The starting design is a helical minibinder of 94 residues, set against a bacterial cupin type-2 domain-containing protein.

Target sequence: MPNRPSAVATVQEDNDRVRVTEHRFASGAETTPHVHQWDYVVVPQTDGELLIIEPDGNEVRARLTRGQSYYRQAGVNHNVINVGGGELVFIEVEMKAHPIADKM

Starting binder sequence: SKRRKKMKKYAEALADMMDKGVAKIEKLREKRKKKGKDSDEEIEAKVDKLMNVGAKKAGKVYFKLREKEDDDDIDFKKLFSKALKEWEEEIEKS

Modelled complex:
């Protein structure tokens, strides 16, 4: 198995309402599989290319574009890999009023 | 620190904007379900599009945080109030 480096997560704020985290990916870095506990907004700081691995092994390729922020619902389970040639950075803003329990 | 204080202000104002916009979108979902003119799929596509409008506006404000790191006078409540008003207008058009 390839042994990918880990993305570096830096928490910029964490309170009872939101958590703001910077995720920095060297080329080839991965988050490891994880489940998002709350609805979140992704704020891309760089362009980039992602490979997203779902629990069933399904692979999805996505392009990240600086400034093109987007919303995702809680409950997403995936591993995210930087498959581009350069460093990829995005901010995740998790909104704790919208937990996974309300989606299940 | 000044950076940590600024991030707290950003996060609190962001949370306020998102709570209000999401509540309004939930009311839209309920209204559309009562009317019965749209399928569940069409309603959820509409909701997803509107959530992404809010996300884009929140992201724009984050970039002001990055661009103006030395500016201690950024009024995040004002910026997010303007963003929320624009987002609410998009929700009401839907």
């Amino acid at each position: 198995m390839p042994n990918r480096p880990s993305a570096v997560a830096t928490v910029q704020e964490d309170n009872d309402r939101v958590r703001v985290t910077e995720h920095r990916f060297a080329s080839g870095a991965e988050t490891t599989p994880h489940v998002h506990q709350w609805d979140y907004v992704v704020v891309p700081q760089t362009d980039g290319e992602l490979l997203i691995i779902e629990p069933d092994g399904n692979e999805v390729r996505a392009r990240l574009t600086r400034g093109q922020s987007y919303y995702r619902q809680a409950g997403v389970n995936h591993n995210v890999i930087n498959v581009g040639g350069g460093e990829l950075v995005f901010i995740e803003v998790e909104m704790k009023a919208h937990p996974i329990a309300d989606k299940m | 620190s000044k950076r940590r204080k600024k991030m707290k202000k950003y996060a609190e104002a962001l949370a306020d904007m998102m709570d209000k916009g999401v509540a309004k979108i939930e009311k839209l979902r309920e209204k559309r379900k009562k009317k019965g003119k749209d399928s569940d799929e069409e309603i959820e596509a509409k909701v997803d599009k509107l959530m992404n409008v809010g996300a884009k506006k929140a992201g724009k404000v984050y970039f002001k945080l990055r661009e103006k790191e030395d500016d201690d006078d950024i009024d995040f409540k004002k910026l997010f109030s303007k963003a929320l008003k624009e987002w609410e207008e998009e929700i009401e058009k839907s």

Two binder helices lie across the target's strands and neighboring loops. On helix 1, Leu14 and Met18 rest on the target's Val93 and Met95, while Asp16 and Asp19 form salt bridges with its Arg17. On helix 2, Asn52 and Ala55 meet the target around Tyr70 and Tyr71, and Tyr62 and Phe63 cover its Val43.

All structures and outcomes here come from computer prediction, not from experiment. Each candidate is built from the best design so far, called the reference, and compared with it. Residues belong to the binder unless assigned to the target.

## Candidate 1

The substitutions are Ala15 to Met, Met51 to Ala and Ala55 to Leu. Ala15 touches the target's Arg17, Met51 its Tyr71, and Ala55 its Val41, Tyr70 and Tyr71. With these applied, contact with the target should weaken sharply. No reliable binding arrangement emerges. Enlarging two interfacial alanines may hold the helices away, though the loss of Met51 could also matter.

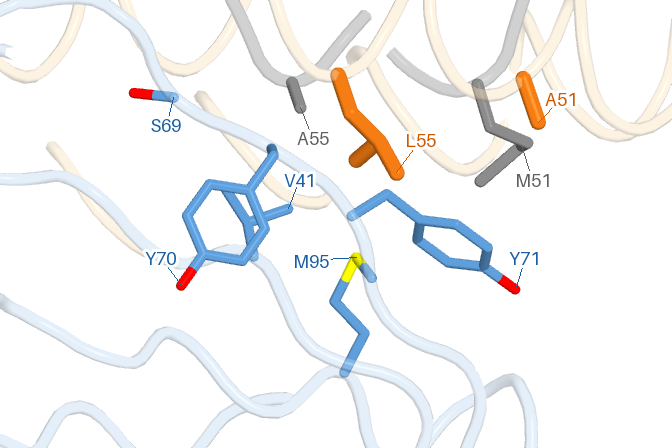
Ala55 to Leu and Met51 to Ala near target Val41, Tyr70 and Tyr71, with old side chains gray, new ones orange and target residues blue. Throughout, dashed lines are the polar contacts of just the one model drawn; the text goes by what most predictions agree on, which may be fewer bonds.

## Candidate 2

Met7, which lies against the target's Gln12, Glu13 and Val20, becomes Tyr. Lys56 to Trp and Arg66 to Asn replace residues that only graze the target. In this variant, the predicted bond is weaker than in the reference. Tyr7 keeps only the target's Gln12, Trp56 meets its Gln68, and Asn66 has no stable partner. The contacts do not single out a cause.

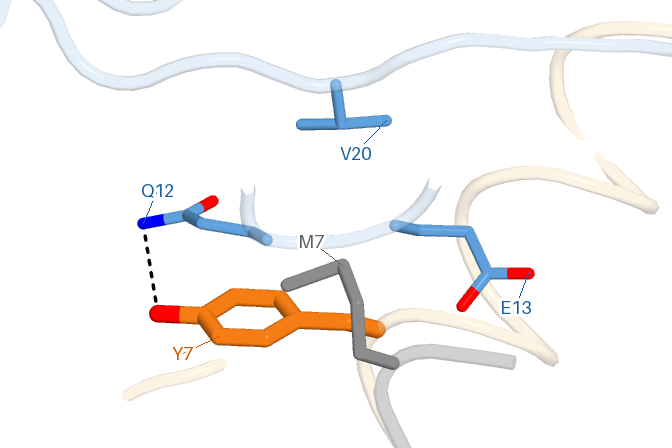
Met7 to Tyr beside target Gln12, Glu13 and Val20.

## Candidate 3

Here the substitutions are Ala11 to Val, Tyr62 to His and Phe63 to Tyr. Ala11 skims the target's Glu13 and Val18; both rings cover its Val43, and Tyr62 hydrogen-bonds to its Gln12. The predicted association is about on par with the reference. Val11 fits more closely, His62 loses the hydrogen bond, and Tyr63 gains bonds to the target backbone at Pro44 and Gly67. Both new rings still cover target Val43, which may be what counts.

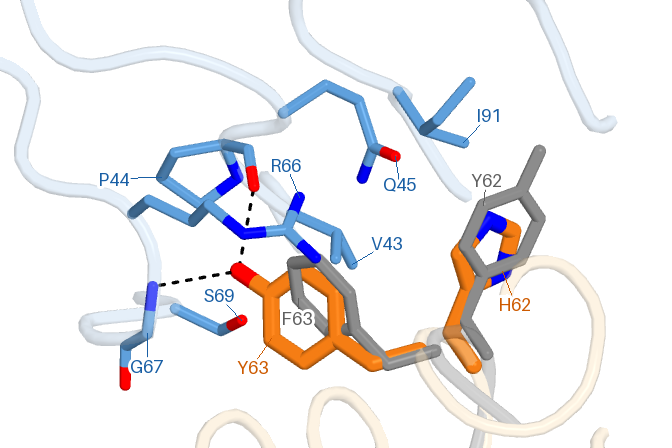
Phe63 to Tyr and Tyr62 to His around target Val43, Pro44 and Gly67.

## Candidate 4

This candidate combines Met7 to Leu, Lys8 to Tyr and Gly59 to Ala. Met7 and Lys8 both touch the target's Glu13, while Gly59 brushes its Val43 and Ser69. Contact with the target should weaken greatly. Leu7 disengages and Tyr8 stays on target Glu13. Ala59 makes little contact, yet Ala55 loses target Tyr70 and Tyr62 loses target Val43. Losses on both sides of position 59 suggest that even a methyl group props the helix up.

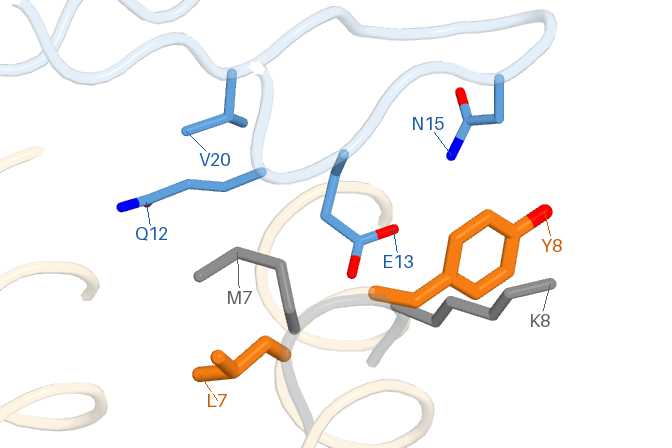
Lys8 to Tyr and Met7 to Leu near target Gln12, Glu13 and Val20.

## Candidate 5

Met7 to Asn and Lys8 to Tyr revisit the pair beside the target's Glu13. Asn52 to Ile replaces a residue that touches its Tyr70 and hydrogen-bonds to its Tyr71 backbone. The modelled bond is roughly as strong as in the reference. Asn7 and Ile52 make no lasting contact, Tyr8 keeps target Glu13, and Leu14 and Ala55 each lose a target valine. Met7's contacts therefore look dispensable, which points further toward Ala59 as the problem in candidate 4.

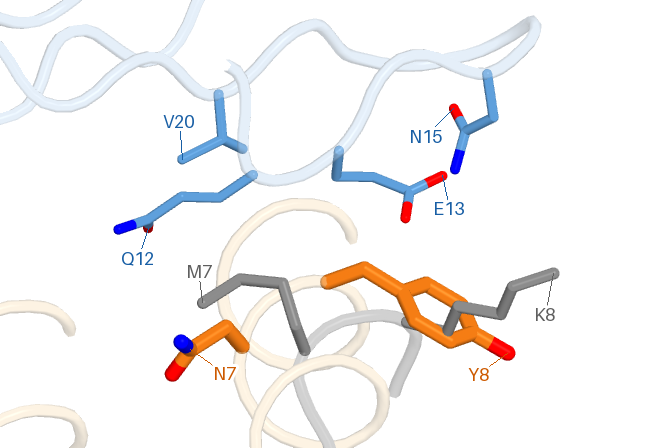
Lys8 to Tyr and Met7 to Asn near target Gln12, Glu13 and Val20.

## Candidate 6

The substitutions are Asp19 to Glu, Val22 to Phe and Ala55 to Ile. The old residues meet the target's Arg17, His98 and Val41–Tyr70–Tyr71 patch, respectively. The predicted association is disfavored relative to the reference. All three keep their partners, and Ile55 adds target Ser69. However, Asn52 loses its backbone hydrogen bond and Phe63 leaves target Val43 and Gln45. Bulk at 55 plausibly unseats the rest of helix 2.

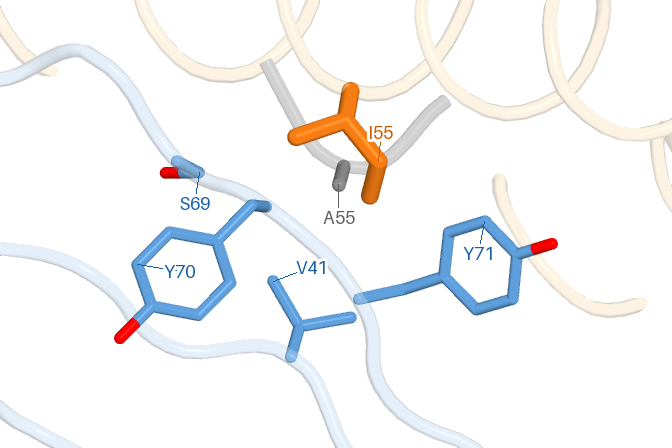
Ala55 to Ile against target Val41, Ser69, Tyr70 and Tyr71.

## Candidate 7

Met18 to Lys, Ala55 to Asp and Phe63 to Pro alter residues resting on the target's Met95, Val41 and Val43, respectively. Contact with the target should weaken drastically. The binder has no dependable placement. Burying charges against nonpolar side chains is costly, and proline can disrupt a helix, so any of the three could be responsible.

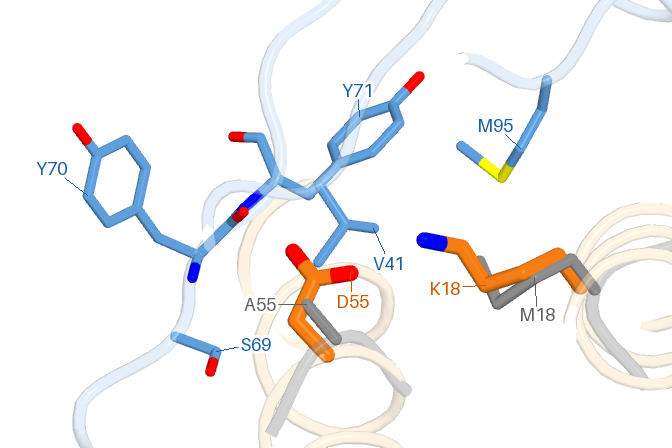
Ala55 to Asp and Met18 to Lys, overlaid on the reference pose, near target Val41, Tyr71 and Met95.

## Candidate 8

The substitutions are Glu12 to Lys, Ala15 to Gly and Gly59 to Ile. Glu12 and Ala15 sit by the target's Arg17, and Gly59 just reaches its Val43 and Ser69. The predicted bond is far weaker than in the reference, with no trustworthy pose. Ile59 probably lacks room, although glycine may also loosen helix 1 and Lys12 may repel the target's arginine.

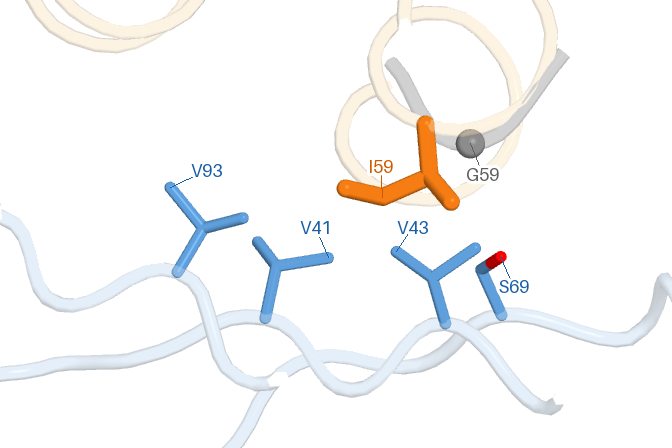
Gly59 to Ile, overlaid on the reference pose, near target Val41, Val43 and Ser69.

## Candidate 9

Lys56, in light contact with the target's Gln68 and Ser69, becomes Ser. Tyr62 to Trp and Phe63 to Tyr change the rings over its Val43. The computed association is about level with the reference. Ser56 remains marginal, Trp62 covers the target's Val43, Ile91 and Val93, and Tyr63 retains only its Arg66. Broader nonpolar coverage at 62 may offset the losses at 63.

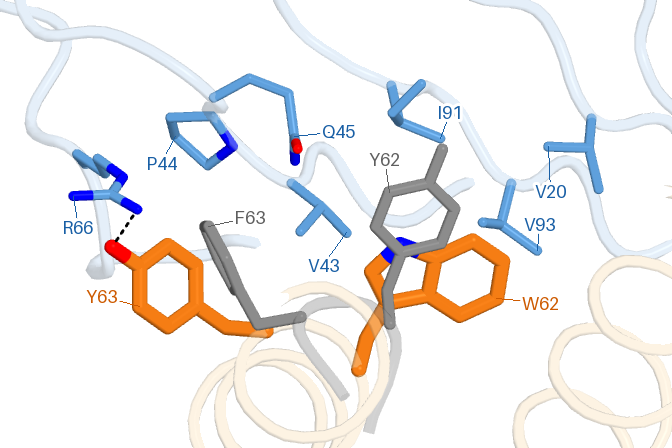
Phe63 to Tyr and Tyr62 to Trp near target Val43, Arg66, Ile91 and Val93.

## Candidate 10

Asp16 to Ser, Ala55 to Val and Tyr62 to Gln change residues that engage the target's Arg17, Val41 and Ile91, among others. Contact with the target should weaken. Those three contacts vanish and the binder shifts, although Gln62 hydrogen-bonds to the target backbone at Pro44 and Gly67. As in candidate 6, Asn52 loses its hydrogen bond and Phe63 leaves target Val43 and Gln45, again suggesting crowding at 55.

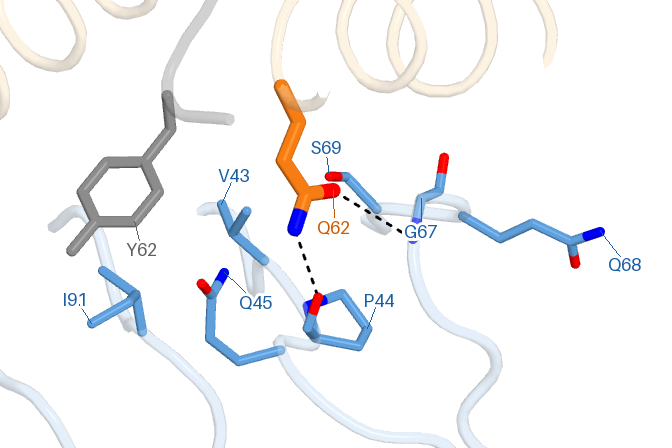
Tyr62 to Gln near target Val43, Pro44 and Gly67.

## Candidate 11

The substitutions are Glu12 to Arg, Ala55 to Tyr and Arg66 to Ser. Glu12 and Arg66 lightly touch the target's Arg17 and Gln45, respectively, while Ala55 nestles against its Val41, Tyr70 and Tyr71. The predicted bond is weaker than in the reference. Ser66 hydrogen-bonds to target Gln45, but Arg12 brings positive charge close to target Arg17. Tyr55 keeps only target Tyr71, and Asn52's hydrogen bond disappears again. Repulsion and crowding may both contribute.

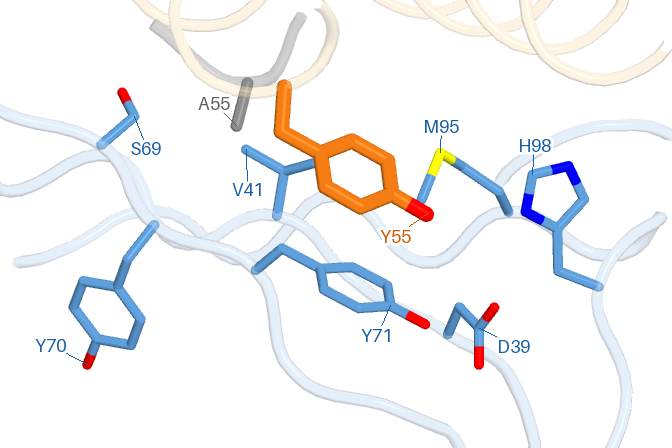
Ala55 to Tyr near target Val41, Tyr70 and Tyr71.

## Candidate 12

Ala15 to Val, Ala55 to Val and Gly59 to Ala enlarge three small residues facing the target's Arg17, Val41 and Val43, respectively. The predicted association is strongly disfavored relative to the reference. No convincing complex forms. These positions probably need to be small for the helices to lie close to the target.

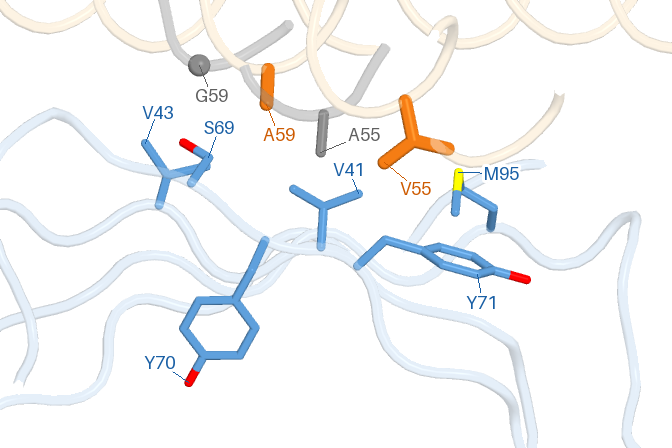
Ala55 to Val and Gly59 to Ala near target Val41, Val43 and Tyr70.

## Candidate 13

Lys5 to Arg and Lys35 to Glu change residues with no regular target partner. Asn52 to Gln lengthens the side chain that touches the target's Tyr70 and hydrogen-bonds to its Tyr71 backbone. Contact with the target should strengthen greatly, and this candidate becomes the reference, with all three substitutions carried forward.

Gln52 keeps the hydrogen bond and now lies against target Tyr71 itself, while Arg5 and Glu35 stay out of contact. Glutamine's longer reach is a plausible explanation, though it is not tested alone. Other contacts also differ in the new reference: Ala15 meets target Met95, Tyr62 reaches target Val93, and Glu12 and Arg66 hydrogen-bond to target Asn15 and Gln12, respectively.

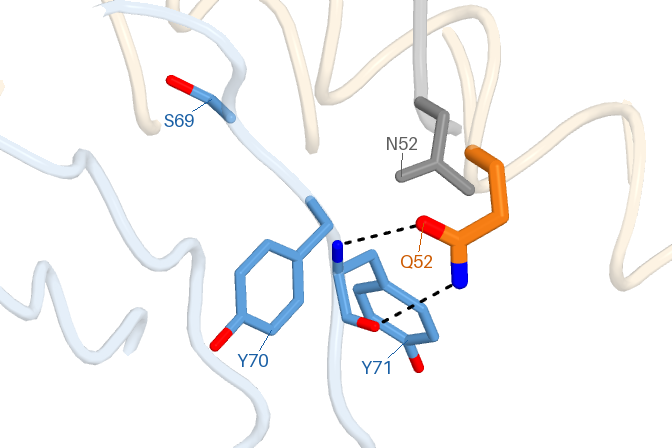
Asn52 to Gln beside target Ser69, Tyr70 and Tyr71.

## Candidate 14

The substitutions are Ala15 to Met, Val22 to Leu and Phe63 to Trp. Ala15 rests on the target's Met95, Val22 on its His98, and Phe63 on its Val43, Gln45, Arg66 and Gly67. The predicted bond is much weaker than in the reference.

Leu22 keeps its partner and Met15 adds target Arg17, Val18 and Ala97, but Trp63 loses target Val43 and Gln45. Met18, Tyr62 and Arg66 each lose a partner too. The larger side chains at 15 and 63 may gain or keep local contacts at the expense of overall fit.

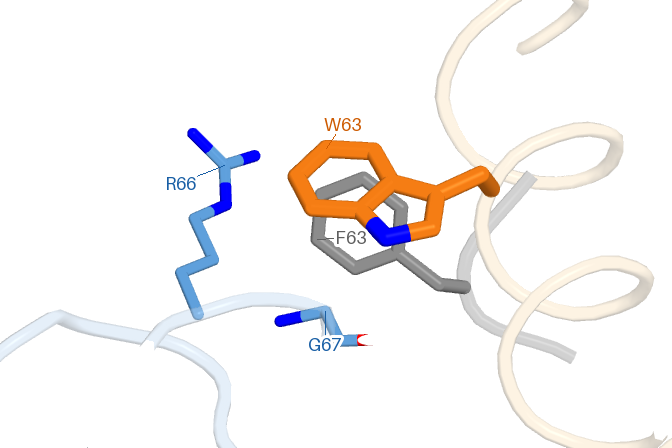
Phe63 to Trp near target Arg66 and Gly67, with the reference binder overlaid on the new pose.

## Candidate 15

Here Ala11 to Trp, Asp16 to Trp and Tyr62 to Glu come together. Ala11 grazes the target's Val18, Val20 and Val93, Asp16 pairs with its Arg17, and Tyr62 covers its Val43 and Val93. The modelled association is disfavored relative to the reference. Trp11 reaches target Val20, Ile91 and Val93, but Trp16 loses the salt bridge and Glu62 keeps only target Val43. Ala55 and Phe63 also shed contacts. The lost ion pair and a charge on a nonpolar patch are likely costs.

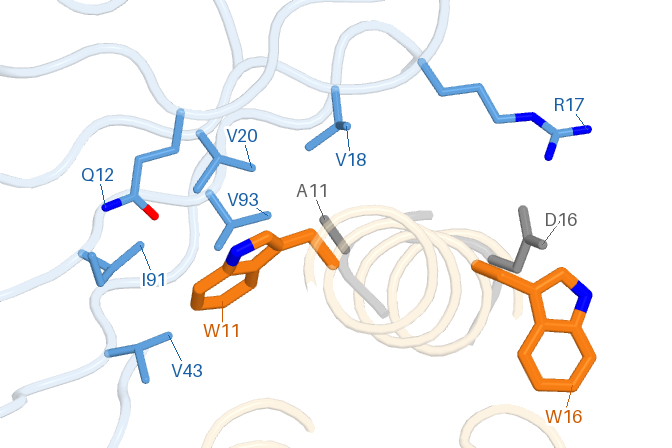
Ala11 to Trp and Asp16 to Trp near target Arg17, Val20, Ile91 and Val93.

## Candidate 16

The substitutions are Glu12 to Leu, Val22 to Leu and Glu30 to Lys. Glu12 hydrogen-bonds to the target's Asn15, Val22 touches its His98, and Glu30 has no partner. Contact with the target should persist largely unchanged. Leu12 settles on target Arg17 and Val18, Leu22 adds target Tyr71, and Lys30 stays free. New packing may compensate for the lost hydrogen bond.

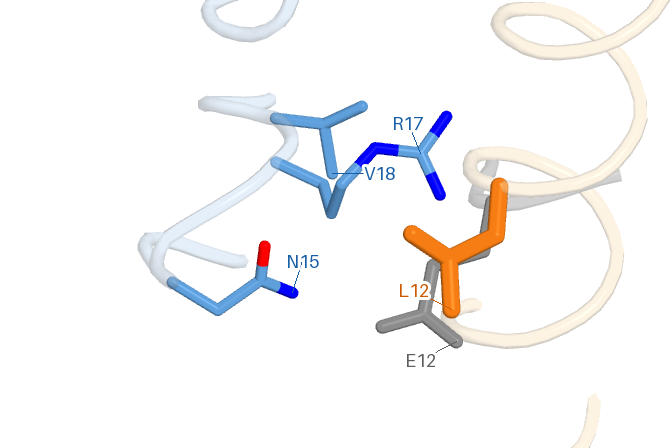
Glu12 to Leu beside target Asn15, Arg17 and Val18.

## Candidate 17

Val22 to Leu and Met51 to Pro replace residues touching the target's His98 and Tyr71, respectively. Glu92 to Asp lies on helix 3, out of contact. The predicted bond is stronger than in the reference, and all three substitutions are kept.

Leu22 spans target Tyr71 and His98, Pro51 stays on target Tyr71, and Asp92 remains unengaged. Leucine and a compact proline may fit well together around that ring. Leu22 makes the same contacts in candidate 16 without a net gain, so it cannot take the credit by itself.

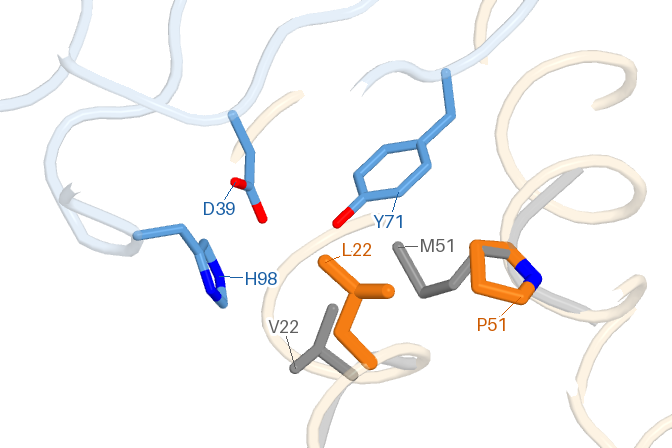
Val22 to Leu and Met51 to Pro near target Asp39, Tyr71 and His98.

## What this target wants

Candidate 17 is the best design overall, with a confidently modelled interface and much stronger predicted binding than the start. It carries Lys5 to Arg, Val22 to Leu, Lys35 to Glu, Met51 to Pro, Asn52 to Gln and Glu92 to Asp.

Final binder sequence: SKRRRKMKKYAEALADMMDKGLAKIEKLREKRKKEGKDSDEEIEAKVDKLPQVGAKKAGKVYFKLREKEDDDDIDFKKLFSKALKEWEEEIDKS

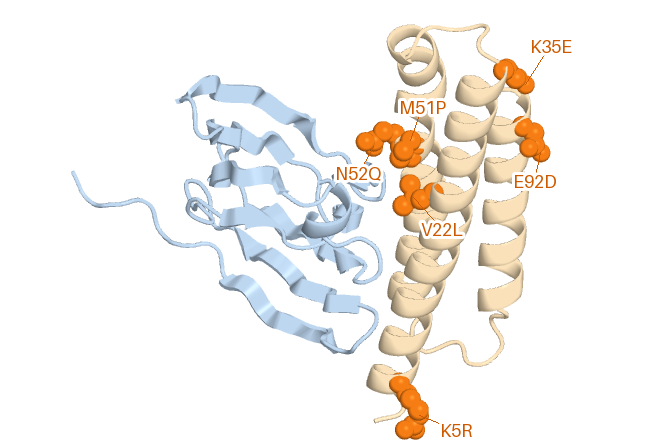
The final complex, with the target pale blue, the binder pale orange and side chains that differ from the start as orange spheres.

Because substitutions come in groups, each preference is an inference. The predictions favor two closely seated helices, with Leu14 and Met18 covering the target's Val41, Val93 and Met95. Around its Tyr71, they favor Leu22 and Pro51 for packing and Gln52 for a backbone hydrogen bond. Over its Val43, they favor rings: Tyr, His or Trp at 62, and Phe or Tyr at 63. Beside its Arg17, they favor an acidic residue at 16, while 12 accepts Glu or Leu.

Ala15, Ala55 and Gly59 appear best left alone, since every candidate that changes any of them has weaker predicted binding. The predictions argue against added bulk at those positions, Trp or Pro at 63, charges on the nonpolar patches, and positive residues next to the target's Arg17.